Reading binder mutations against HypA

The target is hydrogenase maturation factor HypA from Moorella glycerini.

Target sequence: MNCMHELALMQGILDVVTKNAHSYGLRRITKIKLVIGKLRAVVPDSLEFCFTTLKEDIPLIAQGELEVEIKEIEGSCRRCSHQFLVEGYRFRCPQCECTDVDIVSGSELYVDYIEGD

Starting minibinder: QKKKKISLNPLPYENNAILIIESLLKLLKRIAKEQPNPKIKAKAEEILEKIEEKFNERVKEIKEKGPDEEKDKKLEREVVKAASQFYDIASQ

This is the structural model for those sequences.
């Protein structure tokens, strides 16, 4: 439906990938491994669509494939230090019921590695 | 030609508190909009209004003075707490 969020994310990702590929002298990229946390609220199909669309105009990446790893949301209780998986948007420590929670995982957005020749 | 694998980790795209807050607000607004019970919906929207006002004020301040990691993280924690309150209301 609305993929403006995924388009902006993918454009930034491809800019980073292109810059690094040129720096390493790659003639083409065959794979991009991307790590995204669930808090980025990415719709996987929309992200793949953006990748497929944008890569058509970038010869360096045109034949490349995208692999996406989704990271769960993890919280750390500020009262008792218990670390737990956050289900949906329930930021409450299952050990002590405290809602003063730090997000320690789930906000990632980075390229893990690229492959090419 | 030789196949190369080039590690780019860590290349943090900023752990940006503002982006996290935007994501949470977007999620909570959708949940409130889809809430069938008008009494619960009104309570949820009251929580959202308060945190959205704080977020809008902080965004304006960022445009004028630039980001501040400590202030932005503090606001993120407030939004996380509000999300927990929202959850409690919506699960009644």
């Amino acid at each position: 439906m609305n993929c403006m969020h995924e388009l902006a994310l993918m454009q930034g990702i491809l800019d980073v990938v292109t810059k690094n590929a040129h720096s390493y002298g790659l003639r083409r990229i065959t794979k991009i491994k991307l790590v995204i946390g669930k808090l980025r609220a990415v719709v996987p199909d929309s992200l793949e669509f953006c990748f497929t669309t944008l890569k058509e105009d970038i010869p360096l990446i045109a034949q490349g494939e995208l692999e996406v790893e989704i990271k769960e949301i993890e919280g750390s209780c500020r009262r008792c230090s218990h670390q737990f998986l956050v289900e949906g948007y329930r930021f409450r420590c299952p050990q002590c019921e405290c809602t003063d929670v730090d997000i320690v995982s789930g906000s990632e957005l980075y390229v893990d590695y690229i492959e090419g020749d | 030609q030789k196949k190369k694998k080039i590690s780019l980790n860590p290349l943090p795209y900023e752990n940006n508190a503002i982006l996290i807050i935007e994501s949470l607000l977007k999620l909570l607004k959708r949940i409130a909009k889809e809430q069938p019970n008008p009494k619960i919906k009104a309570k949820a929207e009251e929580i959202l209004e308060k945190i959205e006002e704080k977020f809008n004020e902080r965004v304006k301040e960022i445009k004028e003075k630039g980001p501040d990691e400590e202030k932005d993280k503090k606001l993120e924690r407030e939004v996380v707490k509000a999300a927990s309150q929202f959850y409690d209301i919506a699960s009644q």

Nothing here was made or tested in a laboratory: all structures and binding effects are computed predictions.

Q: The starting binder is the first reference. In its third helix, Glu76 grazes target Ile103, and Val80 rests against target Phe91 and Ile103. What follows from mutating glutamate 76 to glutamine and valine 80 to alanine?

A: Predicted affinity is higher, and this becomes the reference. Gln76 hydrogen-bonds to the backbone of target Ile103 and lies against target Asp102, while Ala80 keeps valine's partners. Removing a negative charge beside an aspartate may help, as may a smaller residue that lets the helix settle closer.

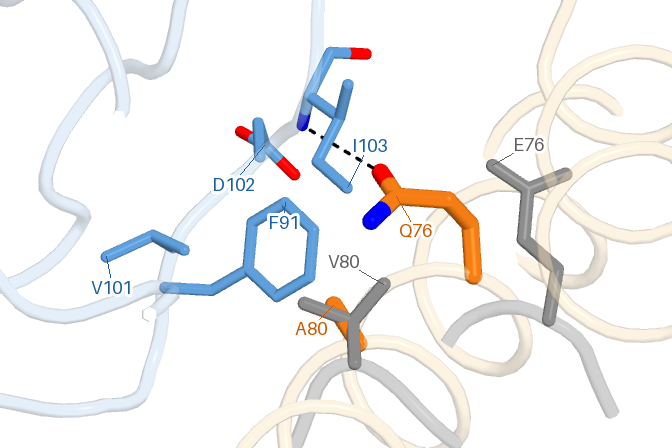
Valine 80 to alanine and glutamate 76 to glutamine near target Phe91, Asp102 and Ile103, with old side chains gray, new ones orange and target residues blue. Throughout, dashed lines are the polar contacts of just the one model drawn; a bond that most other predictions lack is treated as absent in the text.

Q: In the binder's first helix, Ile20 touches target Leu39 and Ile103, and Leu27 touches target Tyr89. How do isoleucine 20 to threonine and leucine 27 to isoleucine fare?

A: The pair comes out ahead in the prediction and is carried forward. Thr20 trades the target's Leu39 for a hydrogen bond to its Ser107, while Ile27 adds target Leu39 and Ala41. These gains plausibly outweigh the contacts that binder Asn15 loses.

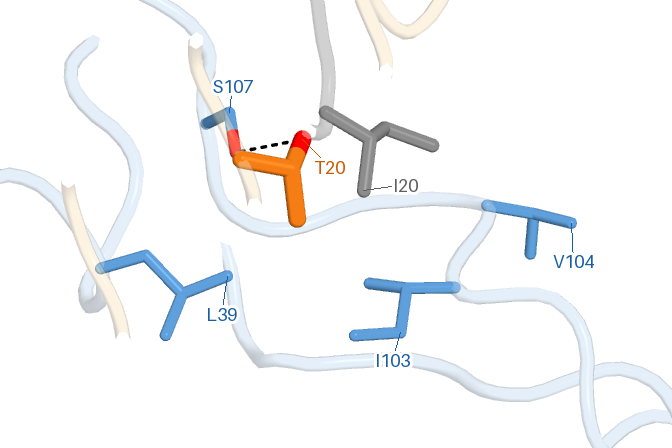
Isoleucine 20 to threonine, with target Leu39, Ile103 and Ser107.

Q: The binder's loop residue Tyr13 hydrogen-bonds to the backbone of target Ser107, and its third-helix Ser84 to that of target Phe91. What about tyrosine 13 to phenylalanine with serine 84 to valine?

A: Predicted binding is reduced, so the reference stays. Phe13 meets target Ile13, Leu109 and Tyr110, and Val84 adds target Thr99, but both hydrogen bonds vanish with the hydroxyls. The new packing apparently fails to compensate.

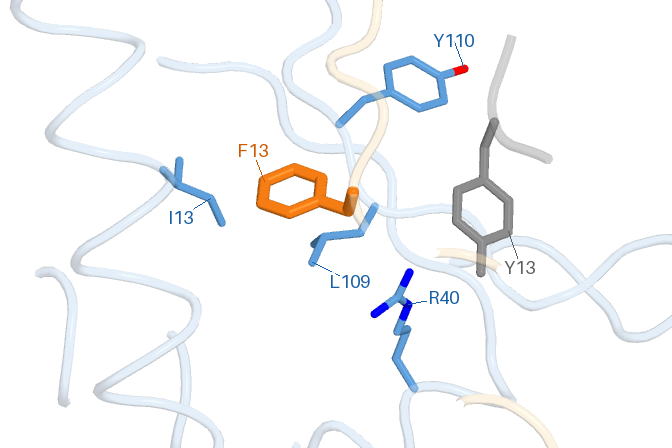
Tyrosine 13 to phenylalanine near target Ile13, Leu109 and Tyr110, with the old binder overlaid on the new pose.

Q: Lys4, in the binder's strand, touches target Leu26 and pairs backbones with target Gly116. First-helix Ser23 touches target Leu39. What do lysine 4 to isoleucine and serine 23 to leucine do?

A: They are predicted to strengthen binding, giving a new reference. Ile4 stays against target Leu26 without the backbone bond, and Leu23 spans target Leu39, Arg40 and Ser107. Nonpolar side chains probably suit these leucine neighbours, though neither mutation can be credited separately.

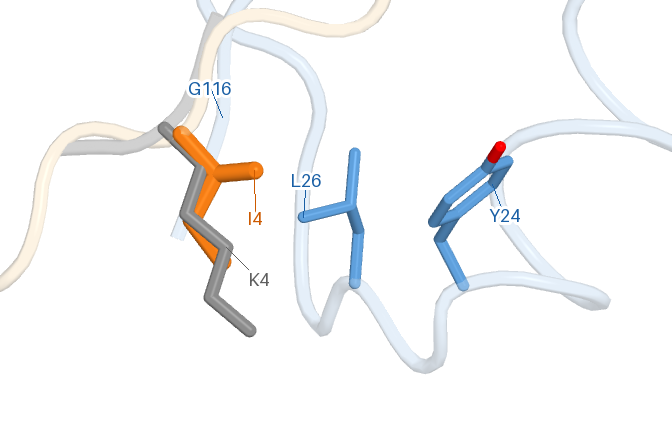
Lysine 4 to isoleucine, with target Tyr24, Leu26 and Gly116.

Q: Flanking the binder's strand, Lys3 touches target Glu115 and Leu8 touches target Val111. Do lysine 3 to arginine and leucine 8 to proline matter?

A: Predicted binding is essentially unchanged, and neither is kept. Arg3 forms a salt bridge with target Glu115 and a hydrogen bond with target Tyr113, but approaches the target's positive Lys31. Pro8 loses contact. Gains and losses may cancel.

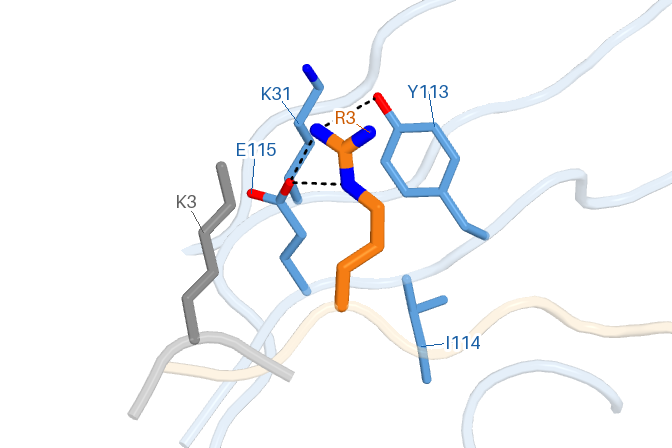
Lysine 3 to arginine near target Lys31, Tyr113 and Glu115, with the old binder superimposed.

Q: The binder's strand residue Lys5 lies against target Tyr113. Its third-helix Arg77 forms salt bridges with target Asp100 and Asp102, despite the nearby target Arg78. What happens with lysine 5 to valine and arginine 77 to tyrosine?

A: Predicted affinity is far lower, and the pair is dropped. No reliable bound arrangement emerges, so new contacts are unknown. Losing the positive charge that faced the aspartates is a plausible cause.

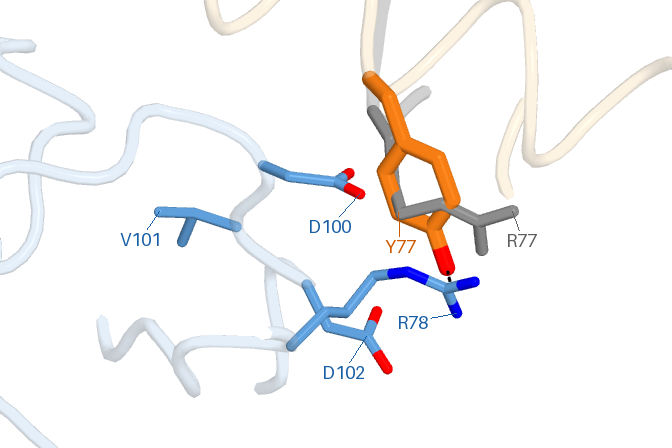
Arginine 77 to tyrosine, with target Arg78, Asp100 and Asp102.

Q: The binder's terminal Gln1 touches target Asp117, and Leu8 still meets target Val111. How does the step glutamine 1 to asparagine, leucine 8 to glutamine turn out?

A: It finishes level in the prediction, leaving the reference in place. Asn1 hydrogen-bonds to target Thr30, Glu115 and Gly116, while Gln8 only brushes target Tyr110. Bonds at a flexible end may be worth little.

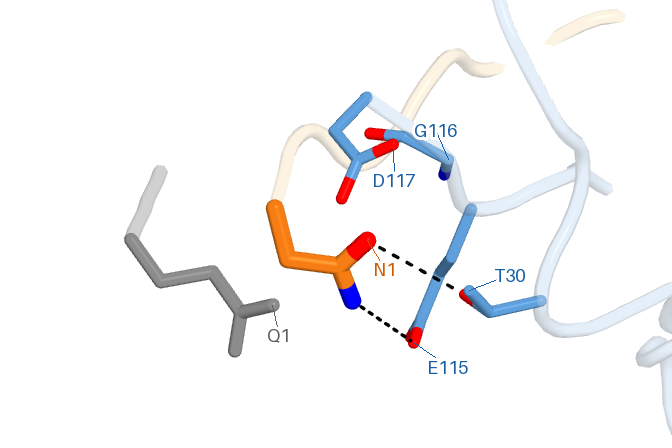
Glutamine 1 to asparagine near target Thr30, Glu115 and Gly116, with the old binder overlaid.

Q: Binder Lys2 skims target Gly116, next to Lys3 on target Glu115. What comes of lysine 2 to isoleucine with lysine 3 to arginine?

A: Predicted affinity hardly moves, and both are set aside. Ile2 reaches target Leu26 and pairs backbones with target Gly116, and Arg3 again makes its salt bridge. These added contacts do not explain the flat result.

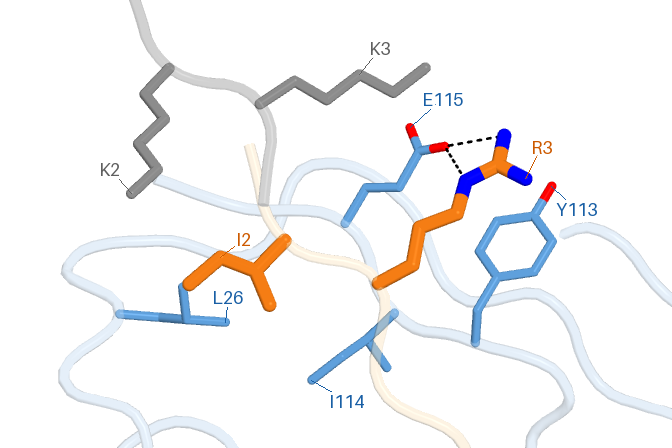
Lysine 2 to isoleucine and lysine 3 to arginine near target Leu26, Tyr113 and Glu115, with the old binder superimposed.

Q: Binder Lys5 touches target Tyr113, and the loop residue Asn9 touches target Tyr110. What is the effect of lysine 5 to leucine and asparagine 9 to tyrosine?

A: Predicted binding is about the same, so the reference holds. Leu5 keeps the tyrosine contact, while Tyr9 finds no lasting partner. Position 5 seems not to need a charge, which points toward position 77 in the earlier loss.

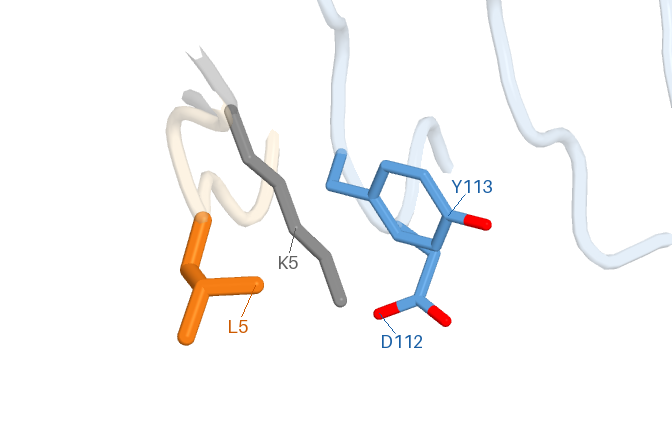
Lysine 5 to leucine beside target Asp112 and Tyr113, with the old binder overlaid.

Q: In the current reference, binder Tyr13 only grazes target Ser107, and Asn15, in the same loop, skims target Ile103 and Val104. What about tyrosine 13 to asparagine and asparagine 15 to aspartate?

A: The prediction shows no real change, and the pair is left behind. Asn13 loses touch, and Asp15 just brushes target Val104. These positions appear to contribute little in this reference.

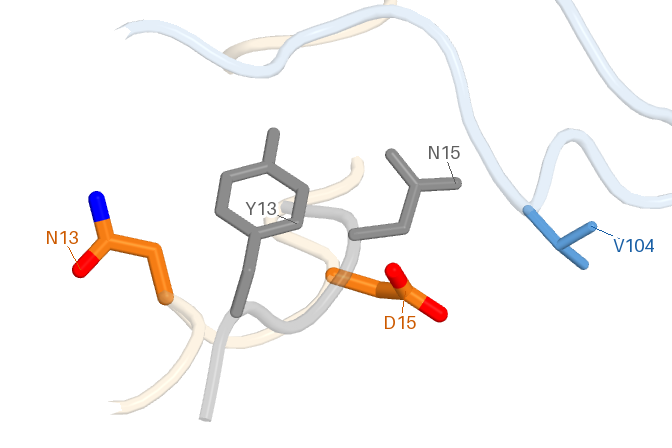
Tyrosine 13 to asparagine and asparagine 15 to aspartate near target Val104, with the old binder superimposed.

Q: Binder Lys3 lies by target Glu115, and first-helix Leu24 sits against target Leu39 and Phe91. Where do lysine 3 to glutamate and leucine 24 to alanine lead?

A: They are predicted to destabilize the complex severely and are discarded. Glu3 puts a negative charge near target Glu115 and Asp117, and Ala24 no longer reaches its hydrophobic partners. Repulsion, lost packing or both could be responsible.

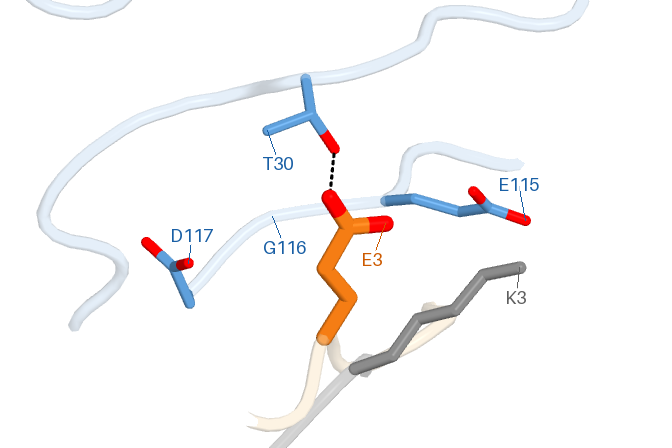
Lysine 3 to glutamate, with target Glu115 and Asp117.

Q: Binder Ile27 nestles against target Leu39 and Tyr89, and Arg77 bridges target Asp100 and Asp102. How do isoleucine 27 to tryptophan and arginine 77 to aspartate compare?

A: This design comes out far behind in the prediction, with no dependable placement on the target, and is not adopted. Aspartate would face like charges, and tryptophan may be too bulky. Both replacements of Arg77 accompany large losses, though neither comes alone.

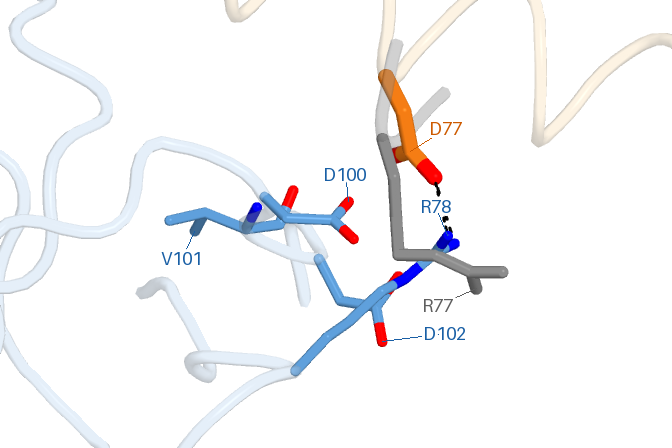
Arginine 77 to aspartate, with target Arg78, Asp100 and Asp102.

Q: Binder Tyr13 lightly touches target Ser107, and third-helix Lys81 meets target Thr99. What results from tyrosine 13 to lysine and lysine 81 to asparagine?

A: Predicted binding is effectively unchanged, as is the reference. Lys13 has no steady partner, while Asn81 hydrogen-bonds to target Thr99. Neither original side chain seems essential here.

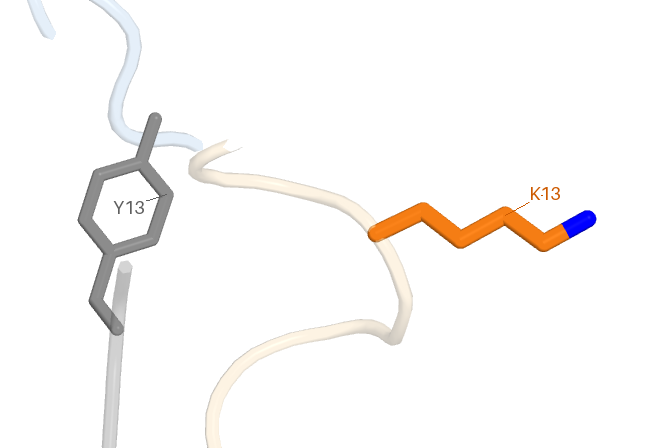
Tyrosine 13 to lysine, with the old binder overlaid and no target residue near enough to draw.

Q: Binder Ala80 sits against target Phe91 and Ile103, beside Lys81 on target Thr99. What do alanine 80 to glutamate and lysine 81 to isoleucine bring?

A: They are predicted to weaken binding greatly and are rejected. The model cannot place the binder with confidence. A larger, charged side chain in a hydrophobic spot is the likelier culprit, although Ile81 may contribute.

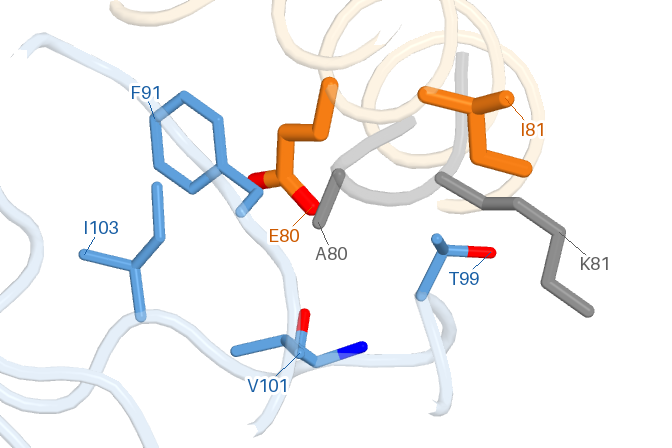
Alanine 80 to glutamate and lysine 81 to isoleucine, with target Phe91, Thr99 and Ile103.

Q: With binder Gln1 on target Asp117 and Lys81 on target Thr99, what happens after glutamine 1 to histidine and lysine 81 to arginine?

A: Predicted affinity stays about level, and the reference remains. His1 loses contact, while Arg81 hydrogen-bonds to target Thr99 and forms a salt bridge with target Asp100. Position 81 appears to accept various polar residues.

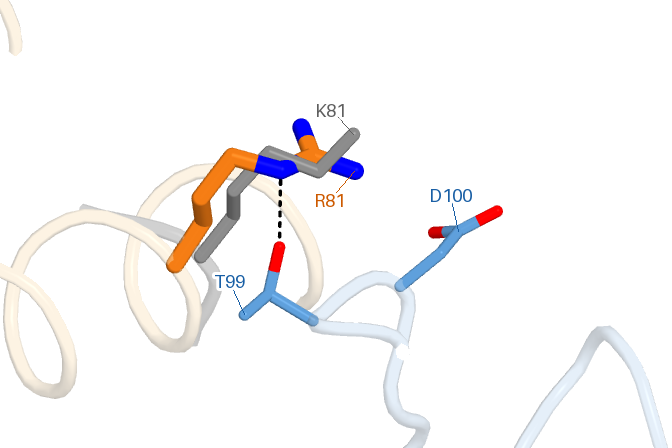
Lysine 81 to arginine, with target Thr99 and Asp100.

Q: In the binder's third helix, Lys74 has no steady target partner, and Ala80 touches target Phe91 and Ile103. What about lysine 74 to alanine and alanine 80 to valine?

A: Predicted affinity is much lower, and the mutations are not kept. Ala74 also lacks contacts, Val80 has alanine's partners, and binder Arg77 loses target Val101. Valine's bulk may shift the helix, consistent with the first step, but the contacts hardly explain so large a drop, and Lys74 could matter indirectly.

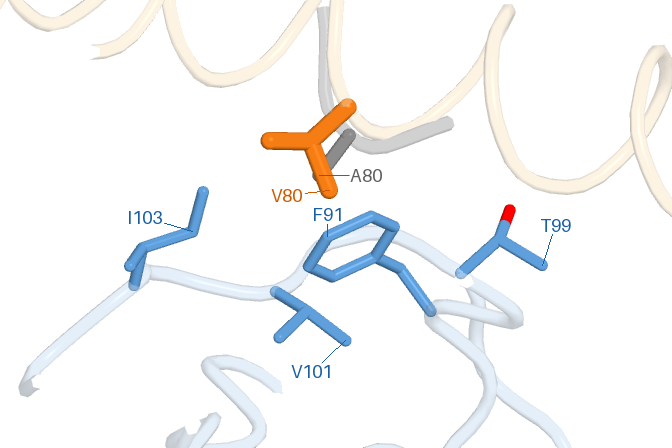
Alanine 80 to valine, with target Phe91, Val101 and Ile103.

The best design comes from the fourth step and carries Ile4, Thr20, Leu23, Ile27, Gln76 and Ala80. Its interface is modelled confidently, and its predicted binding is greatly improved over the start.

Final sequence: QKKIKISLNPLPYENNAILTIELLLKILKRIAKEQPNPKIKAKAEEILEKIEEKFNERVKEIKEKGPDEEKDKKLQREVAKAASQFYDIASQ

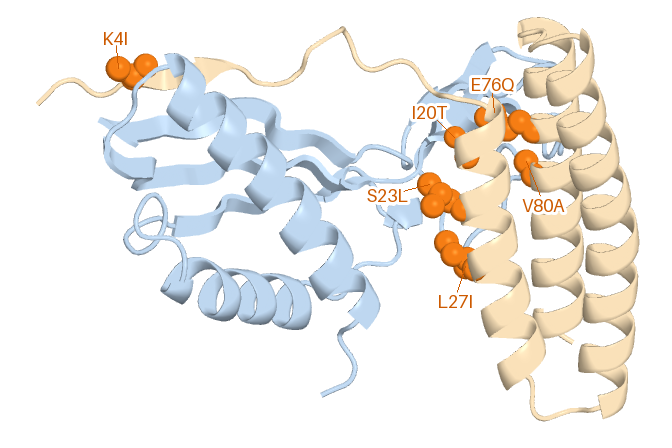
The whole final complex, with the target pale blue, the binder pale orange and side chains that differ from the start as orange spheres.

Because the mutations come in pairs, individual preferences remain inferences. The predictions favor medium-sized hydrophobic residues at binder positions 23, 24 and 27, covering target Leu39, Tyr89 and Phe91, and a small alanine at 80 against target Phe91 and Ile103. Around this core, they favor threonine at 20, glutamine at 76 for the backbone of target Ile103, arginine at 77 facing target Asp100 and Asp102, and serine over valine at 84. The binder's strand does well with isoleucine at 4 against target Leu26, while extra contacts at the nearby terminus bring no net gain.

The predictions argue against negative charge at binder positions 3, 77 and 80, shrinking Leu24, tryptophan at 27, and anything bulkier than alanine at 80.